# Reading a nanobody interface with receptor-type tyrosine-protein phosphatase beta

A phenylalanine offers its aromatic ring from a strand of the target, a fibronectin type-III domain of human receptor-type tyrosine-protein phosphatase beta. Leucine, threonine and tyrosine share this surface, with charged residues nearby.

Target sequence: APSPPSLMSFADIANTSLAITWKGPPDWTDYNDFELQWLPRDALTVFNPYNNRKSEGRIVYGLRPGRSYQFNVKTVSGDSWKTYSKPIFGSVRTKPD

Starting nanobody: EVQLVESGGRLVRTGGSLRLSCAASGSVSRIDVMGWFRQAPGKEREVVALIRLRSGRTWHADFVKGRFTISRDNAKNTVYLQMNSLKPEDTAVYYCAADYEERDRVYWGQGTQVTVSS

Predicted complex (target, then binder):
């Protein structure tokens, strides 16, 4: 399994959106993507502004205001049969309306 | 594969209204969310509005709140962006986007130019 990401951080925290970043595994790691998940599952979409699966961040839209979310990120390797790292976790609360 | 075709962009005056359409074709059953992004010259592409097709849940960026409304017609696999009270800063190429449940594959249309004159 690939090495997990590290150093999860949150930025631009608004009432219904936020940016999330992390540090990817070393460049020599055989990986091609990251999987981002969150609870509760309120978000409408996750946007990758750099159009590159290996980008070390995403922007999350369509969250609910004033709500706490736990995010996790895994490193992904493989194509049809994917292999996942262990997750890293971080929590954040959106701003109220 | 999914194909997205935008239409409706044109030159309008400040304060005017415009309705954009985006028709989806191909493998449309797997589309979860559709929406509109825009890109002005020299700026990065930014999200305008999103809609989850099955539930109808919508989201609109703060800079368009009260002026733009996203809607859907699932029978026609089409989403619309009703744009009212247009301002010169709304001038941009508007792109339709479709997102599958896999979260990292966004399909884009060709874009439609909206120009708002003084």
């Amino acid at each position: 399994a690939p090495s997990p990401p590290s150093l999860m951080s949150f930025a631009d925290i608004a009432n219904t959106s936020l940016a999330i970043t992390w540090k990817g595994p070393p460049d020599w790691t055989d990986y091609n993507d990251f999987e981002l998940q969150w609870l509760p599952r309120d978000a409408l979409t996750v946007f990758n502004p750099y159009n590159n699966r290996k980008s070390e961040g995403r922007i999350v839209y369509g969250l609910r205001p004033g709500r706490s979310y736990q995010f996790n990120v895994k490193t992904v390797s493989g194509d049809s049969w994917k292999t996942y790292s262990k997750p890293i976790f971080g929590s954040v609360r959106t701003k109220p309306d | 594969e999914v194909q997205l075709v935008e239409s409706g962009g044109r030159l309008v005056r400040t304060g005017g209204s415009l309705r954009l359409s985006c028709a989806a074709s191909g493998s449309v059953s797997r589309i979860d969310v559709m929406g509109w992004f825009r890109q002005a010259p020299g700026k990065e592409r930014e999200v305008v509005a999103l809609i989850r097709l099955r539930s109808g849940r919508t989201w609109h960026a703060d800079f368009v709140k009260g002026r733009f409304t996203i809607s859907r017609d699932n029978a026609k696999n089409t989403v619309y962006l009703q744009m009212n009270s247009l301002k010169p800063e709304d001038t941009a190429v508007y792109y339709c986007a479709a997102d599958y449940e896999e979260r990292d594959r966004v399909y884009w249309g060709q874009g439609t130019q909206v120009t708002v004159s003084s």

All structures and binding changes here come from computational prediction rather than measurement. Numbering is sequential along each chain, not by an antibody scheme. Every mutant is built on the running best, initially the starting nanobody.

## Arg57 to Lys

The binder's Arg57, in CDR2, hydrogen-bonds to the backbone of target Asp42 and Gly62 and rests against Leu44, near the like-charged Arg64. How does Arg57 to Lys affect recognition?

Predicted recognition suffers, and no reliable pose emerges. Lysine keeps the charge but probably cannot reproduce the hydrogen bonds of arginine's branched tip.

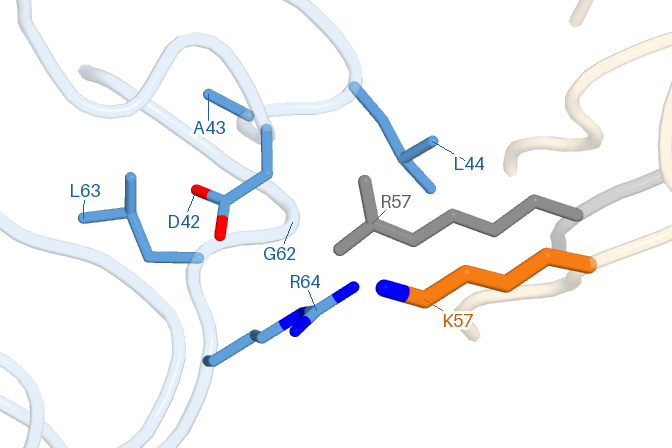
Arg57 to Lys, with the old side chain gray, the new one orange, and target residues including Asp42, Leu44 and Gly62 blue. The close-ups each come from a single predicted structure, whose polar contacts are dashed; the text counts only contacts that most of the models share.

## Asp99 to Phe

In CDR3, Asp99 hydrogen-bonds to target Thr45. What happens to affinity with Asp99 to Phe?

Computed affinity rises, and this mutant becomes the running best. The new ring lies against target Thr45 and Phe47, although binder Trp59 loses touch with target Leu44. Burying nonpolar surface seems worth more here than the hydrogen bond.

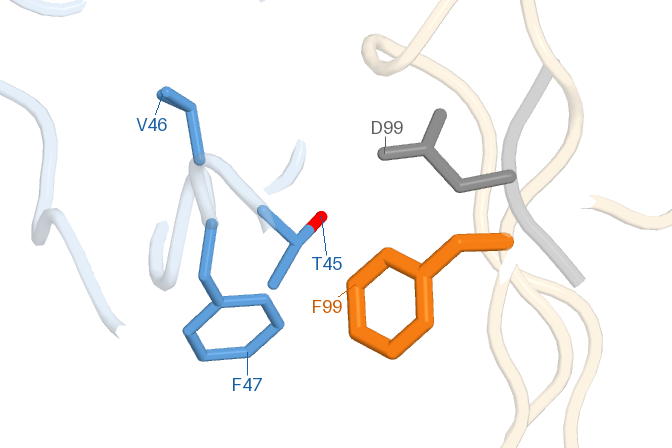
Asp99 to Phe beside target Thr45, Val46 and Phe47.

## Arg57 to Tyr

Arg57 still bridges the target backbone at Asp42 and Gly62. Does Arg57 to Tyr strengthen binding?

No, modelled binding gets weaker, and the binder's placement is uncertain. A rigid ring with a hydroxyl is probably a poor substitute for that bridge.

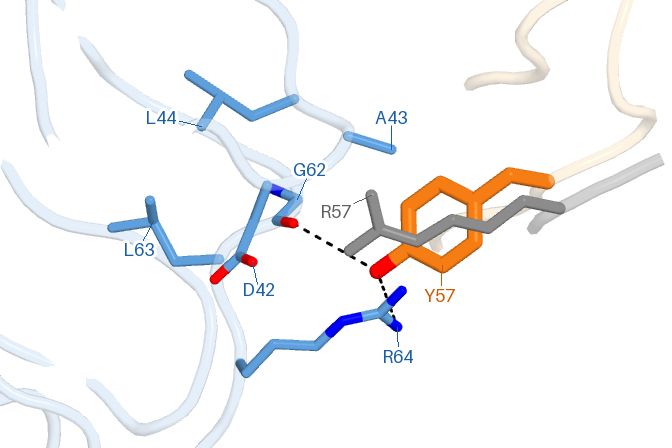
Arg57 to Tyr near target Asp42, Leu44 and Gly62.

## Val33 to Trp and Leu50 to Arg

Val33 in CDR1 grazes target Leu44, while Leu50 in CDR2 nestles against Leu44 and Tyr61. With Val33 to Trp and Leu50 to Arg, would binding get stronger?

No, it is predicted to weaken greatly, with no dependable pose. Tryptophan's bulk, a charge on the hydrophobic patch, or both could be responsible.

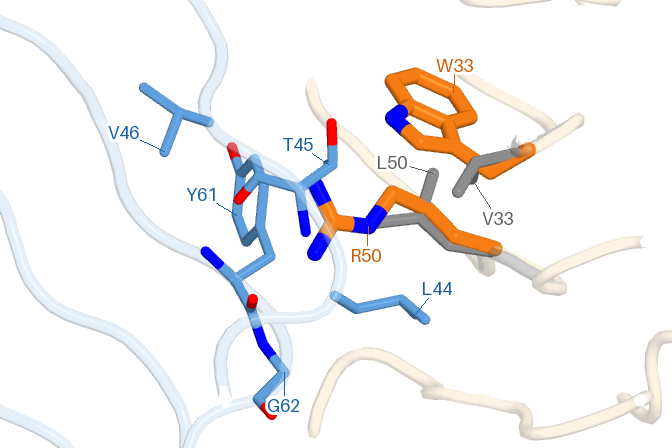
Val33 to Trp and Leu50 to Arg, overlaid on the earlier pose near target Leu44, Thr45 and Tyr61.

## Leu50 to Thr

If we introduce Leu50 to Thr alone, changing the side chain that covers target Leu44 and Tyr61, should we expect improvement?

No, expect a steep decline. The model finds no convincing arrangement, perhaps because threonine is too short and polar to cover that patch.

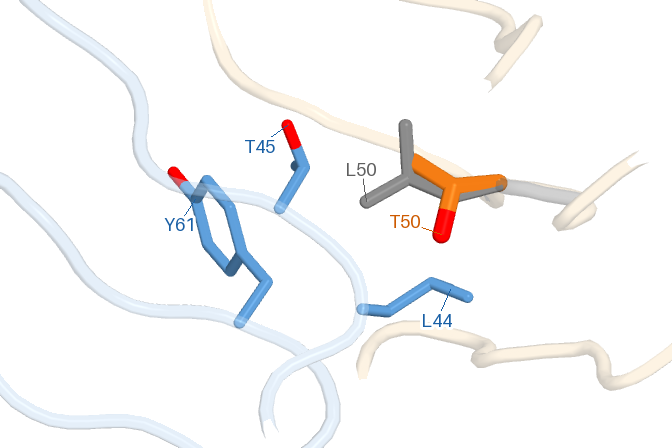
Leu50 to Thr, overlaid on the earlier pose beside target Leu44, Thr45 and Tyr61.

## Leu50 to Lys and Phe99 to Gln

Leu50 meets target Leu44 and Tyr61, and binder Phe99 meets target Thr45 and Phe47. What do Leu50 to Lys and Phe99 to Gln do to recognition?

Predicted recognition suffers badly, and the pose is unresolved. Both mutations put polar groups at largely nonpolar contacts, a plausible cause, though their effects cannot be separated.

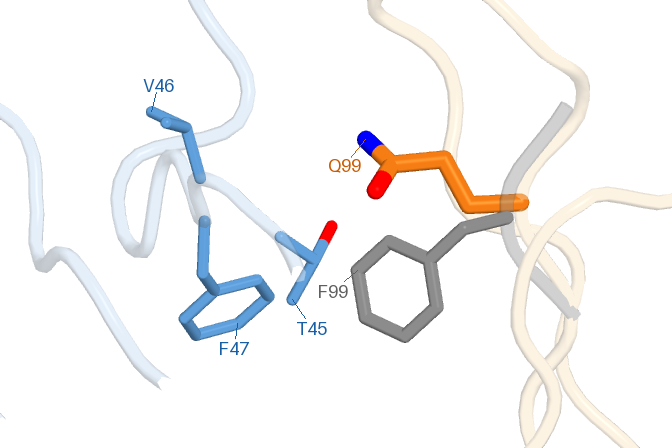
Phe99 to Gln, overlaid on the earlier pose beside target Thr45, Val46 and Phe47.

## Trp59 to Asn and Val106 to Thr

Trp59 in CDR2 hydrogen-bonds to target Thr16 and leans on Tyr61 and Gly62; Val106 in CDR3 touches target Phe47. What happens to affinity with Trp59 to Asn and Val106 to Thr?

Predicted affinity rises, and both mutations carry forward. Asn59 retains contact with target Gly62, while Thr106 keeps target Phe47 and adds a backbone hydrogen bond to Asn51. Binder Asp62 and Glu101 gain hydrogen bonds to target Asn15 and Thr45 respectively, though binder Arg52 loses its bond to target Ala43 and its packing against Leu44. The new polar contacts may explain the gain, but neither mutation can be credited alone.

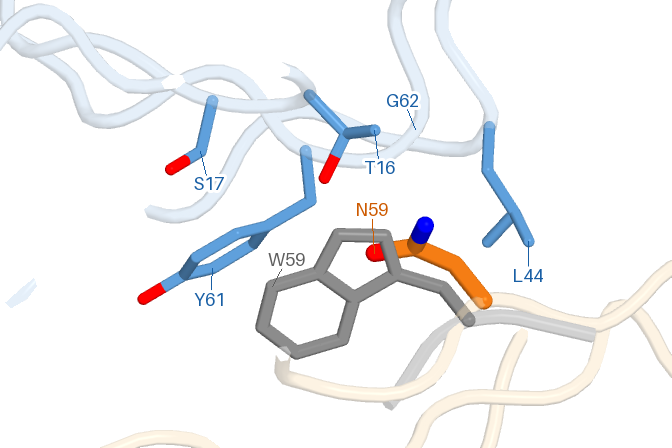
Trp59 to Asn near target Thr16, Tyr61 and Gly62.

## Arg105 to Leu and Thr106 to Leu

In CDR3, Arg105 brushes target Asn51, and Thr106 engages target Phe47 and Asn51. Do Arg105 to Leu and Thr106 to Leu strengthen binding?

No, computed binding gets weaker. Leu105 makes no lasting contact, and Leu106 keeps target Phe47 but lacks the bond to Asn51. Binder Val33 and Glu101 also let go of target Thr45, suggesting that the loops sit less well.

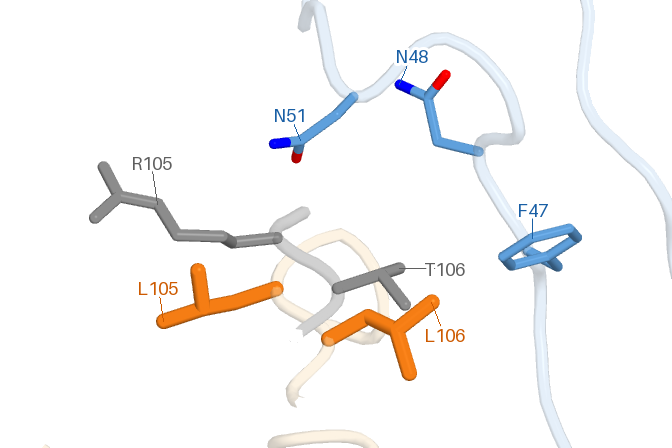
Arg105 to Leu and Thr106 to Leu near target Phe47, Asn48 and Asn51.

## Arg57 to Ile

Arg57 rests on target Leu44 while bonding to the backbone nearby. If the binder carried Arg57 to Ile, would binding get stronger?

No, it is expected to weaken sharply, and no trustworthy pose appears. Isoleucine's side chain cannot donate hydrogen bonds, so nonpolar contact alone seems insufficient.

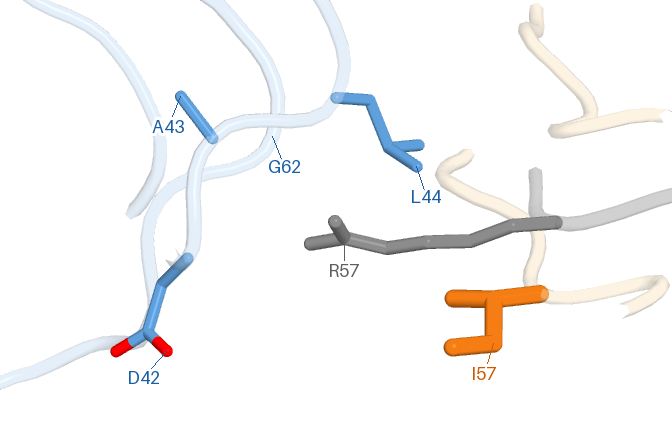
Arg57 to Ile beside target Asp42, Leu44 and Gly62.

## Arg103 to Glu

Arg103 in CDR3 only skims target Arg53. Should we expect Arg103 to Glu to improve the binder?

Yes, a large improvement is expected, making this mutant the running best. Glu103 also hardly touches Arg53, but binder Glu102 gains a backbone hydrogen bond to that target residue, while binder Val33 leaves target Leu44. The charge reversal probably turns repulsion into attraction, which needs no close contact.

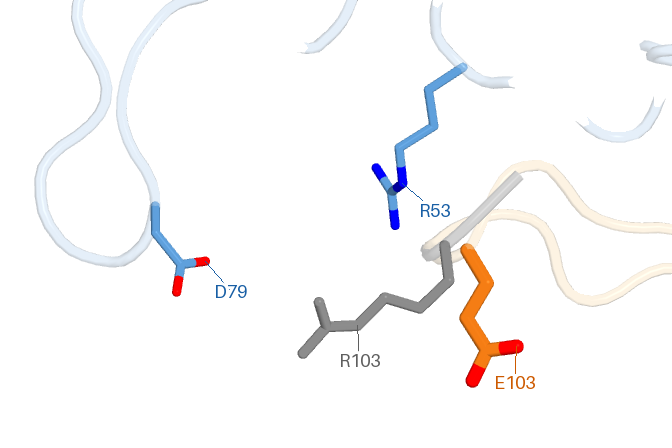
Arg103 to Glu with target Arg53 and Asp79.

## Leu50 to Val and Asn59 to Val

Leu50 sits against target Leu44 and Tyr61, and binder Asn59 against target Gly62. How do Leu50 to Val and Asn59 to Val affect recognition?

Modelled recognition suffers severely, leaving no credible pose. Valine may be too short at position 50, although the mutation at 59 could also contribute.

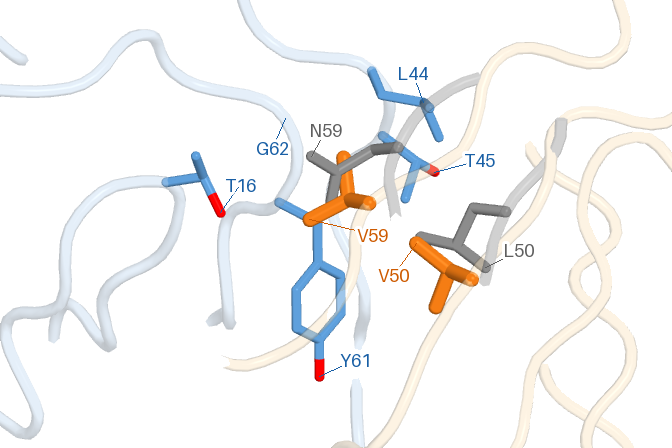
Leu50 to Val and Asn59 to Val near target Leu44, Tyr61 and Gly62.

## Arg52 to Val

Arg52 in CDR2 now hydrogen-bonds to the backbone of target Leu44. What happens to affinity with Arg52 to Val?

Predicted affinity falls steeply, and the binder cannot be placed with confidence. Valine lacks arginine's reach and donor groups, so the lost bond is a likely cause.

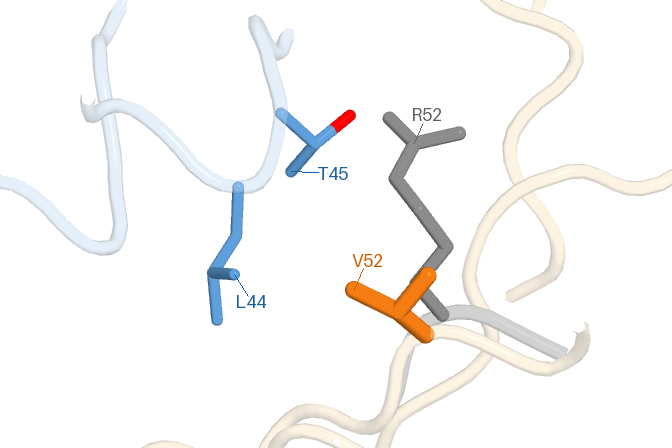
Arg52 to Val beside target Leu44 and Thr45.

## Glu101 to Asp

Glu101 in CDR3 hydrogen-bonds to target Thr45. Does Glu101 to Asp strengthen binding?

No, computed binding gets much weaker. Asp101 has no stable target contact, and binder Glu102 loses its backbone bond to target Arg53. New packing by binder Phe37 and Arg52 does not compensate. Aspartate keeps the charge but, one carbon shorter, apparently cannot reach.

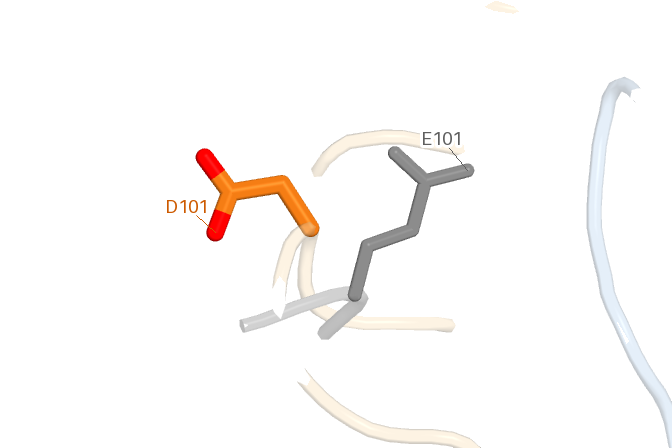
Glu101 to Asp, with the earlier binder overlaid on the new pose and no target residue near enough to draw.

## Arg57 to Glu

Bonding to the target backbone at Asp42 and Gly62 puts Arg57 near the target's positive Arg64. Would Arg57 to Glu make binding stronger?

No, it is predicted to weaken greatly. Glu57 forms a salt bridge with target Arg64 and still touches Leu44, but the backbone bonds vanish. These seem to matter more than matching the neighbouring charge.

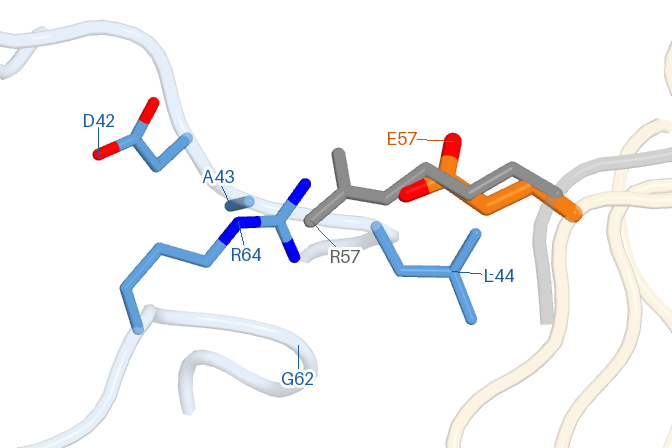
Arg57 to Glu near target Asp42, Leu44, Gly62 and Arg64.

## Val33 to Ile and Asp104 to Ser

Val33 touches target Thr45. Asp104 in CDR3 forms a salt bridge with target Arg58 and a hydrogen bond with Asn48, despite the target's nearby Asp33. Should we expect improvement from Val33 to Ile and Asp104 to Ser?

No, expect a large decline, with no well-defined pose. Losing the salt bridge is a plausible reason, but crowding by isoleucine cannot be excluded.

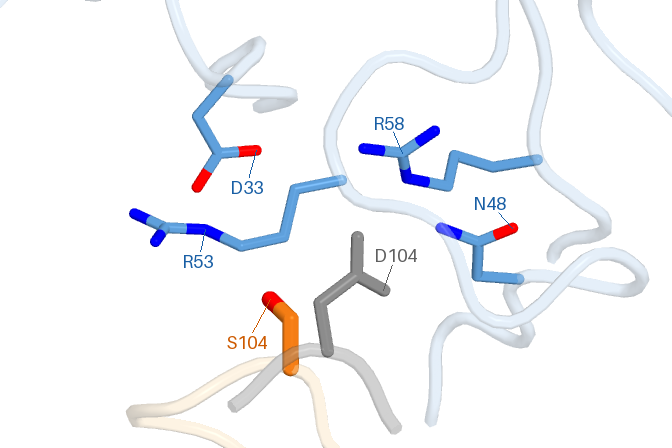
Asp104 to Ser among target Asp33, Asn48, Arg53 and Arg58.

## Leu50 to Ile

Leu50 continues to cover target Leu44 and Tyr61. How does Leu50 to Ile, which merely moves a branch, affect recognition?

Predicted recognition suffers heavily. Ile50 touches the same target residues, so the contacts do not explain the drop; precise shape may matter.

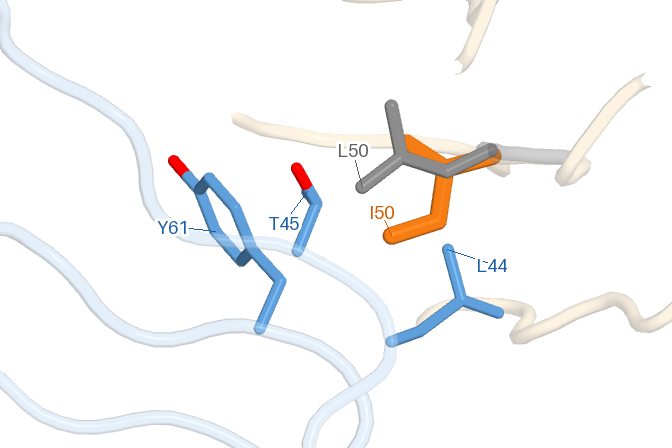
Leu50 to Ile beside target Leu44, Thr45 and Tyr61.

## Glu103 to Arg and Arg105 to Tyr

Glu103 lies at the fringe of target Arg53, and binder Arg105 rests on target Asn51. What happens to affinity with Glu103 to Arg and Arg105 to Tyr?

Computed affinity falls sharply. Tyr105 keeps target Asn51, while Arg103 finds no steady partner. Binder Glu101 and Glu102 lose their hydrogen bonds to the target, although Arg52 and Asn59 gain others. Undoing the favorable charge reversal probably contributes, but tyrosine's share is unknown.

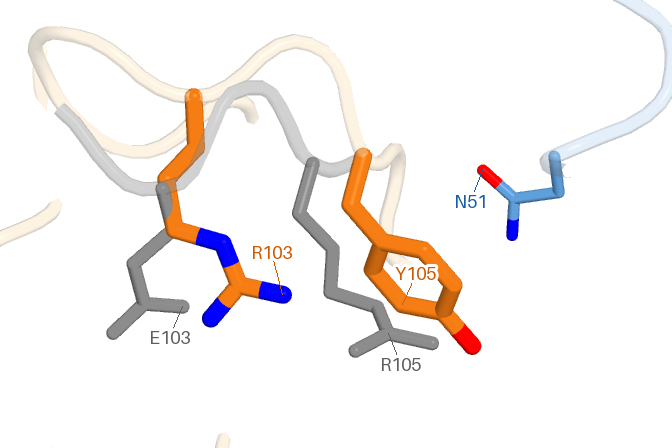
Glu103 to Arg and Arg105 to Tyr near target Asn51, with the earlier binder overlaid on the new pose.

## What this target wants from a binder

The best design overall carries Trp59 to Asn, Asp99 to Phe, Arg103 to Glu and Val106 to Thr. It has a confidently modelled interface and is predicted to bind far better than the start.

Final sequence: EVQLVESGGRLVRTGGSLRLSCAASGSVSRIDVMGWFRQAPGKEREVVALIRLRSGRTNHADFVKGRFTISRDNAKNTVYLQMNSLKPEDTAVYYCAAFYEEEDRTYWGQGTQVTVSS

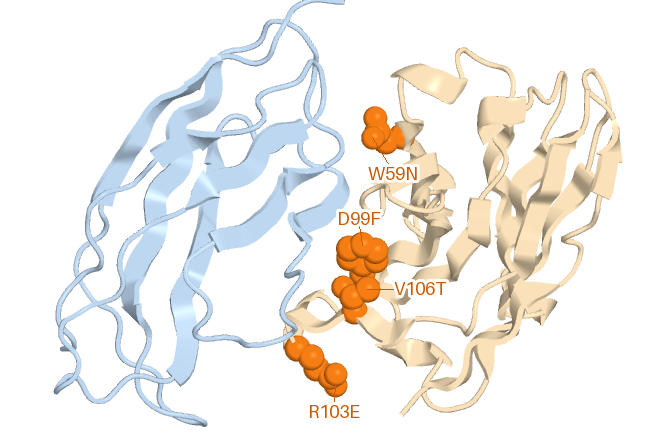
The final complex, with the target pale blue, the binder pale orange and side chains that differ from the start as orange spheres.

The predictions favor nonpolar cover for the target's strands: leucine specifically at binder position 50, against target Leu44 and Tyr61, and phenylalanine at 99, against target Thr45 and Phe47. The binder's framework residues Phe37, Val47 and Trp108 extend that cover.

Around it, they favor long side chains that reach hydrogen-bond partners: arginines at 52 and 57 for the target backbone, and glutamate at 101 for target Thr45. Glutamate is also preferred at 103, near target Arg53. The binder's polar Asn59, Asp104 and Thr106 belong to the favored design, though their support comes only from paired mutations.

The predictions argue against replacing either of those arginines, shortening Glu101 or returning arginine to 103. Even conservative swaps deserve caution, since lysine at 57, isoleucine at 50 and aspartate at 101 all weaken predicted binding.